Edge Strand and Helix: A Worked Example in Binding an Adhesin Domain

The target is an adhesin domain-containing protein from Flavobacteriaceae, and the sequence shown may be only one domain of it. The binder is a minibinder of 85 residues.

Target sequence: MSHTSFLANGIDGSLTYINASYSPVTISHWNMGELKLNYVEKADLGMVNRLALSSNSSNISIGELQGNAIIDGSFGDLIIGHISAAFNNLNIVLENSKARLSLPKTDYNFQFKGTYSRLKHPKKTSDEINTSFSTGNLASDKTIVVNAKYSQVTLQ

Starting binder sequence: GPYLEIIIINPKKGRRLTLRFRMNDGGDAYAEAKLYDEKTGKETTYTIKKNADLSGLTAEEVYKKVMEELNKIAEKLLKELLADN

Computed backbone of the complex, before any changes:
Amino acid sequence: MSHTSFLANGIDGSLTYINASYSPVTISHWNMGELKLNYVEKADLGMVNRLALSSNSSNISIGELQGNAIIDGSFGDLIIGHISAAFNNLNIVLENSKARLSLPKTDYNFQFKGTYSRLKHPKKTSDEINTSFSTGNLASDKTIVVNAKYSQVTLQ
Amino acid sequence: GPYLEIIIINPKKGRRLTLRFRMNDGGDAYAEAKLYDEKTGKETTYTIKKNADLSGLTAEEVYKKVMEELNKIAEKLLKELLADN
Repeated sequence: MSHTSFLANGIDGSLTYINASYSPVTISHWNMGELKLNYVEKADLGMVNRLALSSNSSNISIGELQGNAIIDGSFGDLIIGHISAAFNNLNIVLENSKARLSLPKTDYNFQFKGTYSRLKHPKKTSDEINTSFSTGNLASDKTIVVNAKYSQVTLQ
Repeated sequence: GPYLEIIIINPKKGRRLTLRFRMNDGGDAYAEAKLYDEKTGKETTYTIKKNADLSGLTAEEVYKKVMEELNKIAEKLLKELLADN
């Protein structure tokens, strides 16, 4: 499979909409907008300010989340390599998926709810959970919320 | 088959870049790049068409060639989208 993909750099101050199927995408800077993916082997976003992501059977890598993301994904992998201390909200809904997130260095409220799902969290003594797990600063306006079904979520 | 639609809007300058790509399973590909400036009414459009059978290529090779050309055009038009003039 060719790794040729659409590449864009420096979309600061713009509103972007992308709908892709079977077509890899690489965007170095994402300011604001919506991304829809269907059967995309690789979608790479470098730095992300505000993103609404809907994906099916796709693999997504985000280098750094700087602001807000709402992510709805199924049958794919999600990687978020770094979450900025200045982030606000990350909301993830997964089904039949795997996710790996690197936790931010700031205070935040973490909420996880899983159905037939596994959570690996540094502050959890067991390596499995199928219902709910909460930690962090419950009073914080910064939040990470994960709802998972038939999925595995690893935080580090 | 492969499909891509990208819309990038520069609201301050009133400009919009639209990129479209599609290809069926047989390697019949179409791509379009359009830059529209609402302040002048100017529209610049590029189109790319390629067919695997007529070109002696596989569908994957057609995808690669058309997408590489689309990326080159998109890079040019993105600079115009963001330009200060």

Every structure and every effect on binding described here was computed by a structure prediction model; none was measured in a laboratory.

The first round combined two mutations on the binder's helix, E to K at position 60 and E to R at position 68. For the binder carrying them, the association with the target was predicted to be on par with the parent, so the parent was kept. In the parent, E60 only grazed the target's M1 and S2, and E68 touched nothing steadily. Neither K60 nor R68 found a steady partner. Reversing charge at two such loosely engaged positions probably had little to act on. Elsewhere, the binder's L4 and N71 lost their packing against the target's F6, and M67 lost T4, while I8 gained contact with F6.

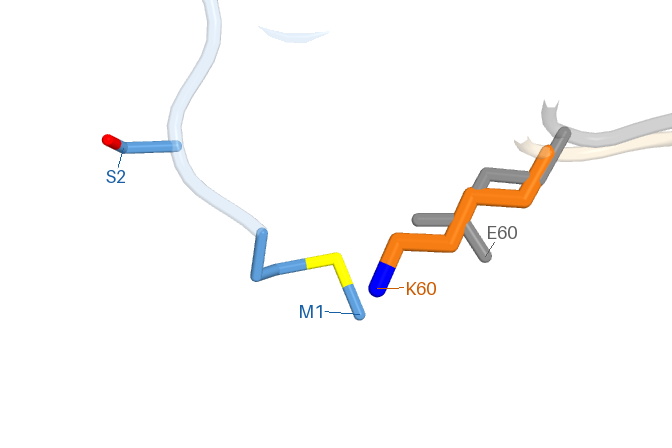
The E to K mutation at position 60, with the old side chain in gray, the new one in orange and the target's M1 and S2 in blue. Here and below, any dashes link polar atoms that lie close in one sampled model; the text counts only contacts that most of the models share.

The next round tested E to A at position 60 alone. Swapping it in was predicted to leave an equally good binder of the target, and the parent again stayed in place. Alanine removed both the charge and most of the side chain, and the light touch on the target's M1 and S2 disappeared. Since the glutamate had been making so little contact, its loss was probably cheap.

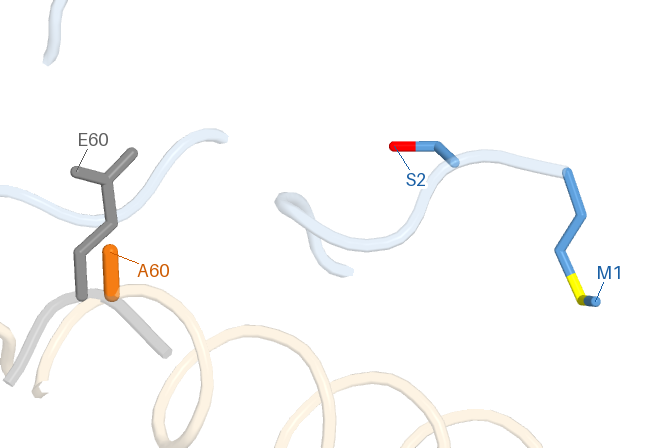
The E to A mutation at position 60, near the target's M1 and S2.

Two helix positions then changed together: A to R at position 74 and L to Q at position 82. The predicted binding outcome, with the parent as the point of comparison, was a wash, and neither mutation was carried forward. A74 had packed against the target's F6, and R74 still did, perhaps because arginine has a long carbon chain before its charge. Q82 packed against the target's I11, where L82 had made no steady contact. Against that, the binder's N71 lost its side-chain hydrogen bond to the backbone of S5.

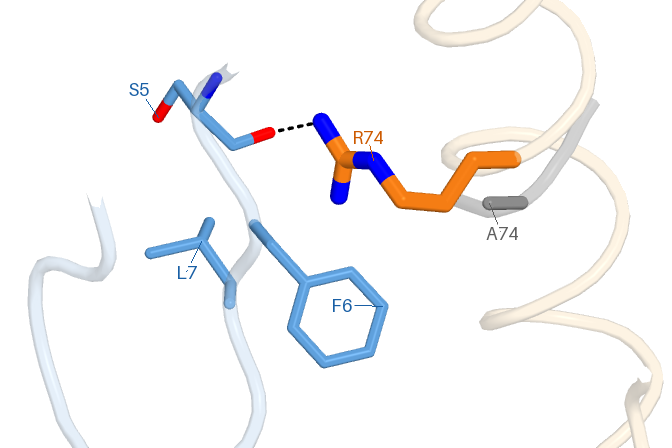
The A to R mutation at position 74, with the target's S5, F6 and L7.

Attention moved to the binder's first strand, which runs alongside a strand of the target, with E to Y at position 5. Regarding the target, this variant was predicted to be as good a binder as the parent, which remained unchanged. E5 had contributed a backbone-to-backbone hydrogen bond with the target's N19. Y5 kept that bond and added packing against the target's Y17. The unchanged backbone bond may be why so large a change of side chain was tolerated, though the extra aromatic contact brought no predicted benefit.

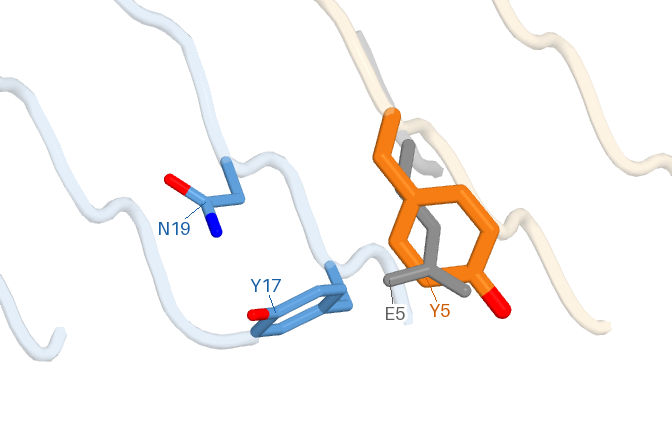
The E to Y mutation at position 5, beside the target's Y17 and N19.

Position 5 was mutated again, E to D, together with L to F at position 19 on the binder's second strand. For the binder carrying this pair, the association with the target was predicted to be on par with the parent, and the parent stood. D5 kept both the negative charge and the backbone bond with the target's N19. F19 packed against the target's F6, just as L19 had. Each replacement preserved the general character of the original, which probably explains the small effect.

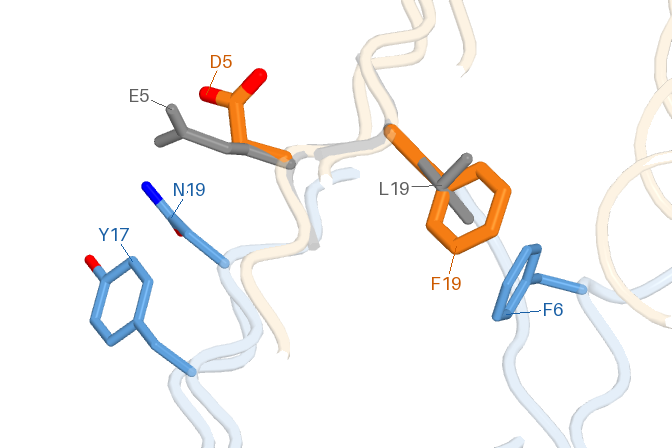
The E to D mutation at position 5 and the L to F mutation at position 19, with the target's F6, Y17 and N19.

The following round placed a charge near the far end of the helix interface, L to K at position 78. Swapping it in was predicted to leave an equally good binder of the target, so the parent was retained. L78 had only brushed the target's A8 and N9; K78 made similarly light contact with L7, A8, N9 and I11. With so little packing there to begin with, a hydrophobic side chain was probably not essential. The binder's Y63 gained a hydrogen bond to the backbone of T4, while P2 lost its packing against Y22.

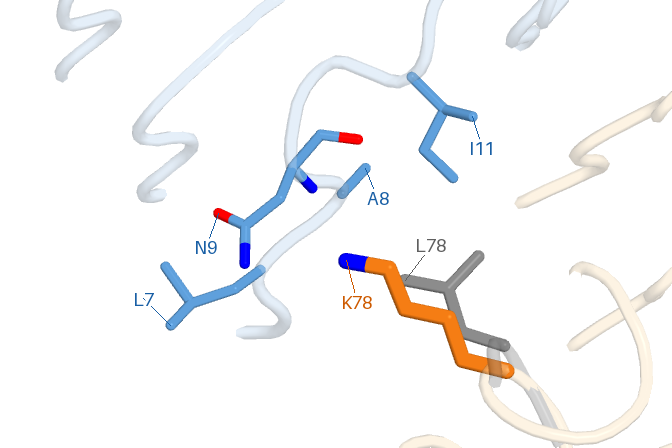
The L to K mutation at position 78, with the target's L7, A8, N9 and I11.

On the first strand, I to V at position 6 was tested alone. The predicted binding outcome, with the parent as the point of comparison, was a gain, and V6 became part of the new parent. I6 had packed against the target's F6 and I18, and V6 packed against the same two residues. Valine is smaller but equally nonpolar, so it may simply fit this greasy spot better. The listed contacts do not prove that: the only other change was that the binder's M67 packed against S5 in place of T4.

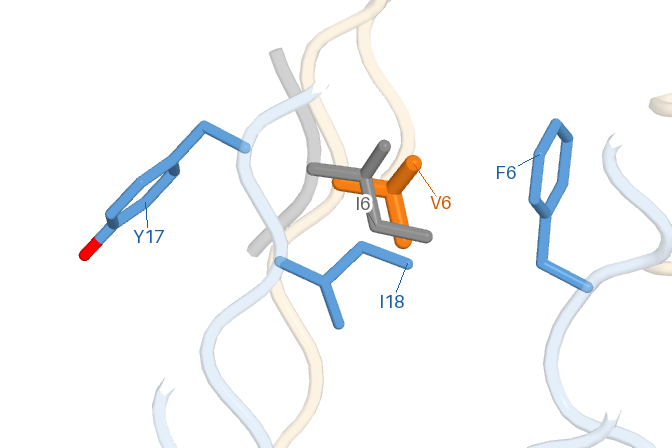
The I to V mutation at position 6, with the target's F6, Y17 and I18.

Two helix mutations were then added to this parent, K to S at position 64 and L to I at position 78. Regarding the target, the variant was predicted to be a better binder than the parent, and both mutations were carried forward. K64 had packed against the target's H3; the short, polar S64 instead formed a hydrogen bond to T4. L78 had packed against N9, whereas I78 packed against A8, a nonpolar partner. Either change could have helped, and this round cannot separate them. The binder's M67 also returned to T4, and I8 exchanged T16 for I11.

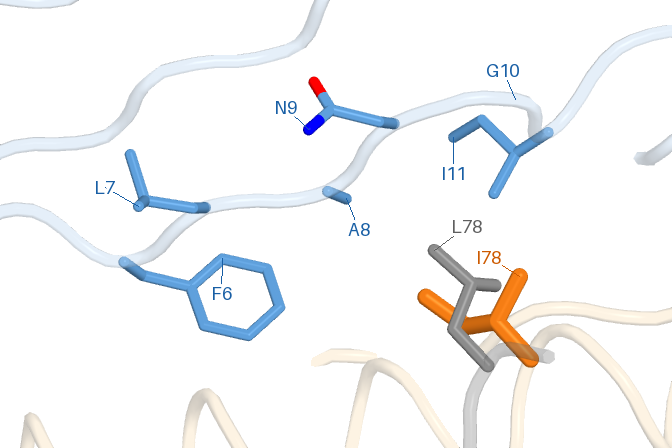
The L to I mutation at position 78, with the target's F6, L7, A8, N9, G10 and I11.

The next pair was L to Y at position 4, on the first strand, and Y to N at position 63, on the helix. For the binder carrying both, the association with the target was predicted to be strongly disfavored relative to the parent, and both were dropped. L4 had packed against the target's F6 and A20. Y4 kept A20, reached S23 and P24 and bonded to the backbone of P24, but lost F6. Y63 had packed against H3 and T4 and hydrogen-bonded to S23 and to the backbone of T4; N63 made no steady contact. Losing nonpolar packing at one site and an aromatic anchor at the other could each have contributed, and the round does not apportion the damage.

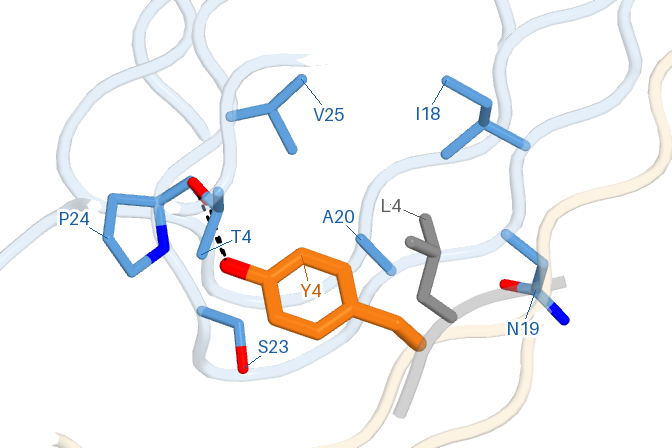
The L to Y mutation at position 4, with the target's T4, I18, N19, A20, S23, P24 and V25.

The helix was revisited with I to L at position 78 and L to D at position 82. Swapping in this pair was predicted to leave an equally good binder of the target, and the parent was kept. L78 packed against the target's A8, as I78 had, which fits the close similarity of the two side chains. D82 packed against I11, where L82 had only skimmed G10, I11 and D12. The binder's I8 moved back from I11 to T16.

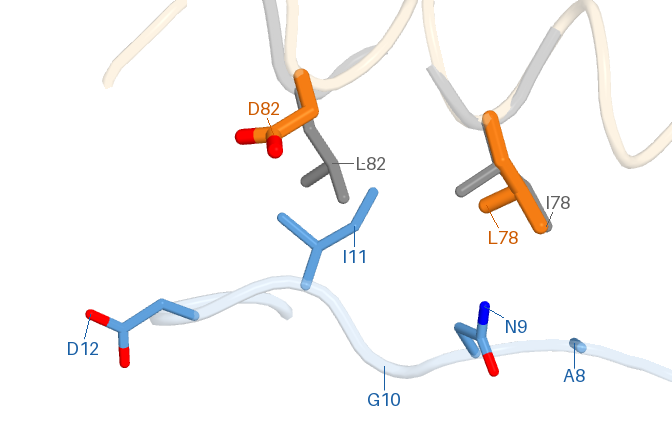
The I to L mutation at position 78 and the L to D mutation at position 82, with the target's A8, N9, G10, I11 and D12.

Position 4 came up again, L to W, alongside L to Y at position 82. The predicted binding outcome, with the parent as the point of comparison, was a heavy loss, and the parent was unchanged. W4 packed against the target's A20 and S23 and hydrogen-bonded to S23, but gave up the leucine's packing against F6. Y82 packed against and hydrogen-bonded to S14. Tryptophan is much larger than leucine and may not fit beside F6; tyrosine at position 4 had lost the same contact. The binder's S64 also lost its bond to T4, and N71 its bond to the backbone of L7.

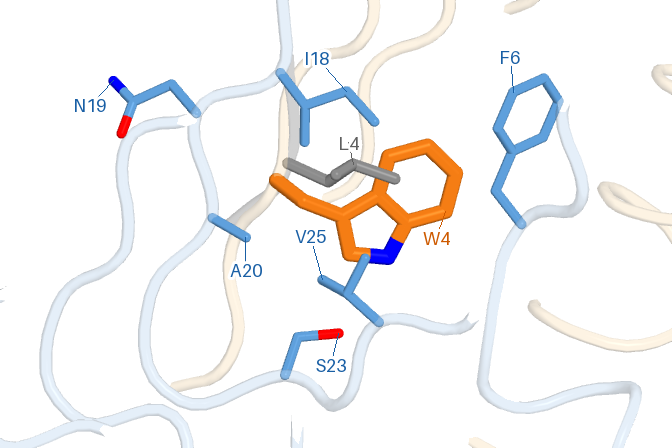
The L to W mutation at position 4, with the target's F6, I18, N19, A20, S23 and V25.

At the end of the first strand, I to P at position 9 was paired with Y to F at position 30, on the third strand. Regarding the target, this variant was predicted to be a worse binder than the parent, and it was set aside. I9 had both packed against the target's L15 and shared a backbone-to-backbone hydrogen bond with it. P9 kept the packing but lost the bond, as might be expected of a residue whose backbone nitrogen carries no hydrogen. Neither Y30 nor F30 touched the target, so position 9 is the likelier source of the loss, though it was not tested alone.

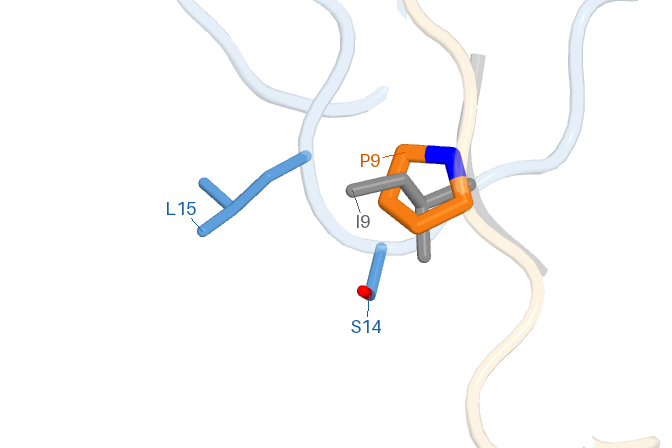
The I to P mutation at position 9, with the target's S14 and L15.

A single helix mutation followed, A to V at position 74. For the binder carrying it, the association with the target was predicted to be on par with the parent, which was kept. A74 had just met the target's F6, and the larger V74 packed against it. The added nonpolar surface apparently brought nothing that the neighboring residues were not already supplying.

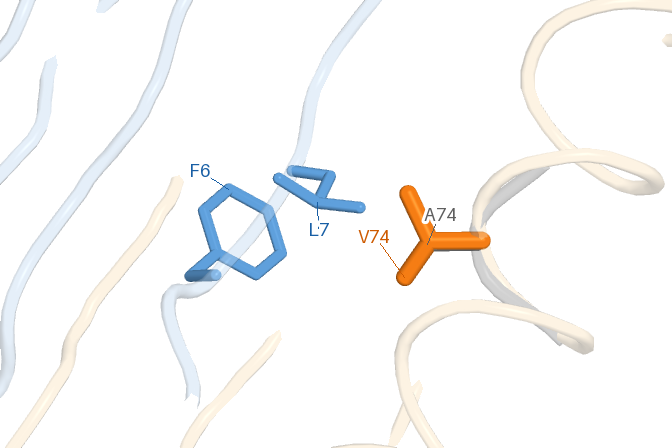
The A to V mutation at position 74, with the target's F6 and L7.

The next round joined I to L at position 8, on the first strand, with I to M at position 78, on the helix. Swapping them in was predicted to leave a weaker binder of the target, and neither was retained. L8 kept the parent's contact with the target's I11 and added T16; M78 kept A8 and added I11. These contacts do not explain the loss, since nothing listed went missing, and the two mutations were not separated.

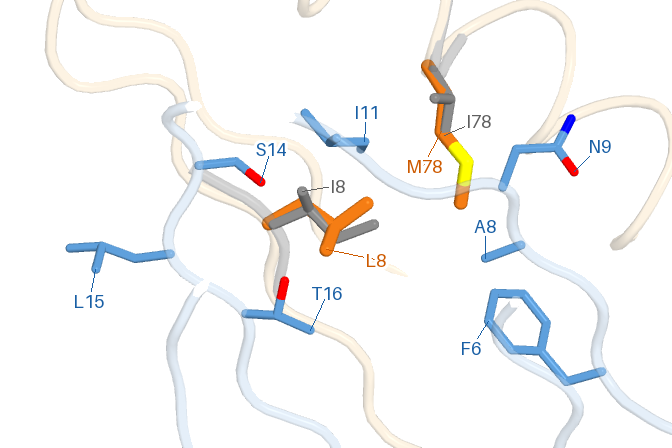
The I to L mutation at position 8 and the I to M mutation at position 78, with the target's F6, A8, N9, I11, S14, L15 and T16.

Y to L at position 3 was then combined with E to Y at position 60. The predicted binding outcome, with the parent as the point of comparison, was a wash, so the parent stayed. L3 kept the backbone-to-backbone bond with the target's S21, packed against Y22 and made a further backbone hydrogen bond to S23. Y60 packed against M1 and H3 and bonded to the backbone of S2, where E60 had packed against M1 only. Losses may have offset these gains: the binder's P2 no longer packed against Y22, and Y63 lost its bond to S23.

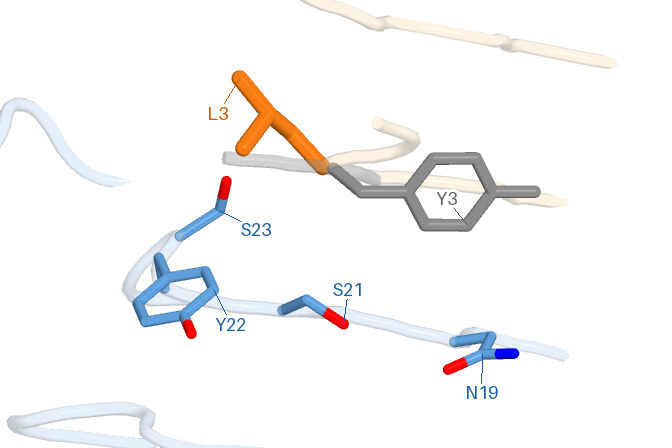
The Y to L mutation at position 3, with the target's N19, S21, Y22 and S23.

Proline was introduced in the middle of the first strand, E to P at position 5, along with E to R at position 60. Regarding the target, this variant was predicted to be a far worse binder than the parent, and it was rejected. The model could not settle on a reliable placement for it, so its contacts cannot be read. Tyrosine and aspartate at position 5 had both kept the backbone bond with the target's N19. Proline, with no backbone hydrogen to offer, probably disrupts that pairing, although R60 was present too.

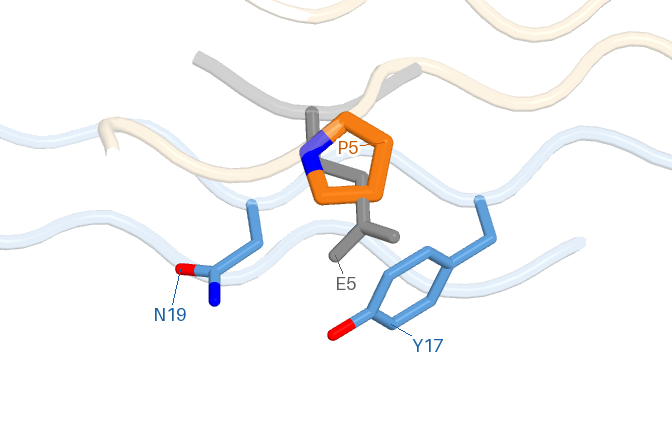
The E to P mutation at position 5, with the variant laid onto the earlier design's pose beside the target's Y17 and N19.

The next pair was I to G at position 9 and S to Y at position 64. For the binder carrying them, the association with the target was predicted to be disfavored relative to the parent, and the parent was left as it was. G9 kept the backbone bond with the target's L15 but, having no side chain, lost the packing against it. Y64 packed against M1 and H3 and hydrogen-bonded to H3, replacing the serine's bond to T4. The bulky tyrosine may also have crowded its neighbor, since the binder's Y63 lost its packing against H3 and T4. The share owed to each mutation is unknown.

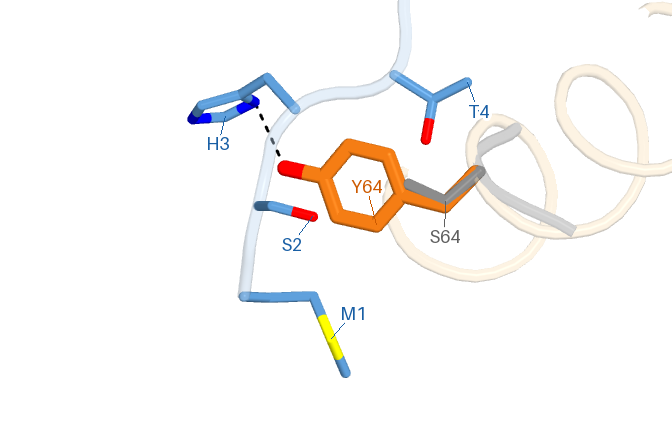
The S to Y mutation at position 64, with the target's M1, S2, H3 and T4.

The overall best design was therefore the parent carrying I to V at position 6, K to S at position 64 and L to I at position 78. It was predicted to bind better than the starting design, with a confidently modelled interface.

Final binder sequence: GPYLEVIIINPKKGRRLTLRFRMNDGGDAYAEAKLYDEKTGKETTYTIKKNADLSGLTAEEVYSKVMEELNKIAEKLIKELLADN

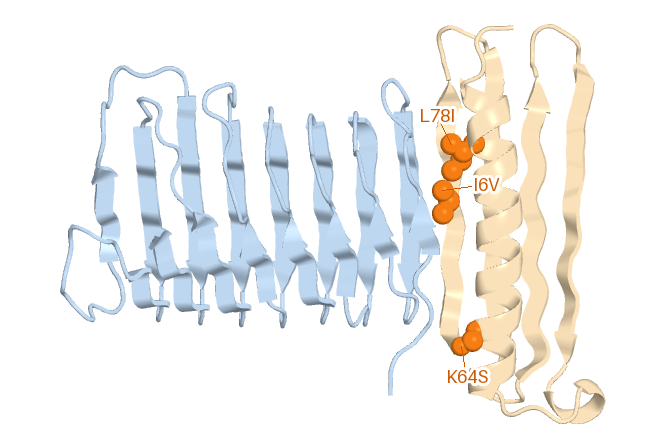
The whole final complex, with the target in pale blue, the binder in pale orange and the side chains that differ from the start as orange spheres.

What the predictions favor for this target is a binder strand laid along the target's own strand, with a helix beside it. On the strand, binder positions 3, 5, 7 and 9 pair through their backbones with the target's S21, N19, Y17 and L15. Side chains at positions 3 and 5 can vary while that pairing holds, but proline is best avoided at 5 and 9. Position 9 also seems to want a nonpolar side chain against L15, though its glycine variant carried a second mutation. Positions 4 and 6 face nonpolar residues, including the target's F6. Valine served best at 6, and leucine at 4 looks safer than tyrosine or tryptophan, both of which came with other mutations and large predicted losses. Isoleucine is the cautious choice at 8.

On the helix, Y63 reaches the target's H3, T4 and S23 and is worth keeping, although its loss was never tested alone. A small polar serine suits position 64 in the best design. N71, whose side chain bonds to the backbones of the target's S5 and L7, was never mutated and is sensibly left alone. Positions 60, 74 and 82 accepted varied side chains with little predicted effect, and position 78 took leucine, isoleucine or lysine, so they offer freedom more than binding strength. New contacts alone are a poor guide: several variants gained them without any predicted improvement.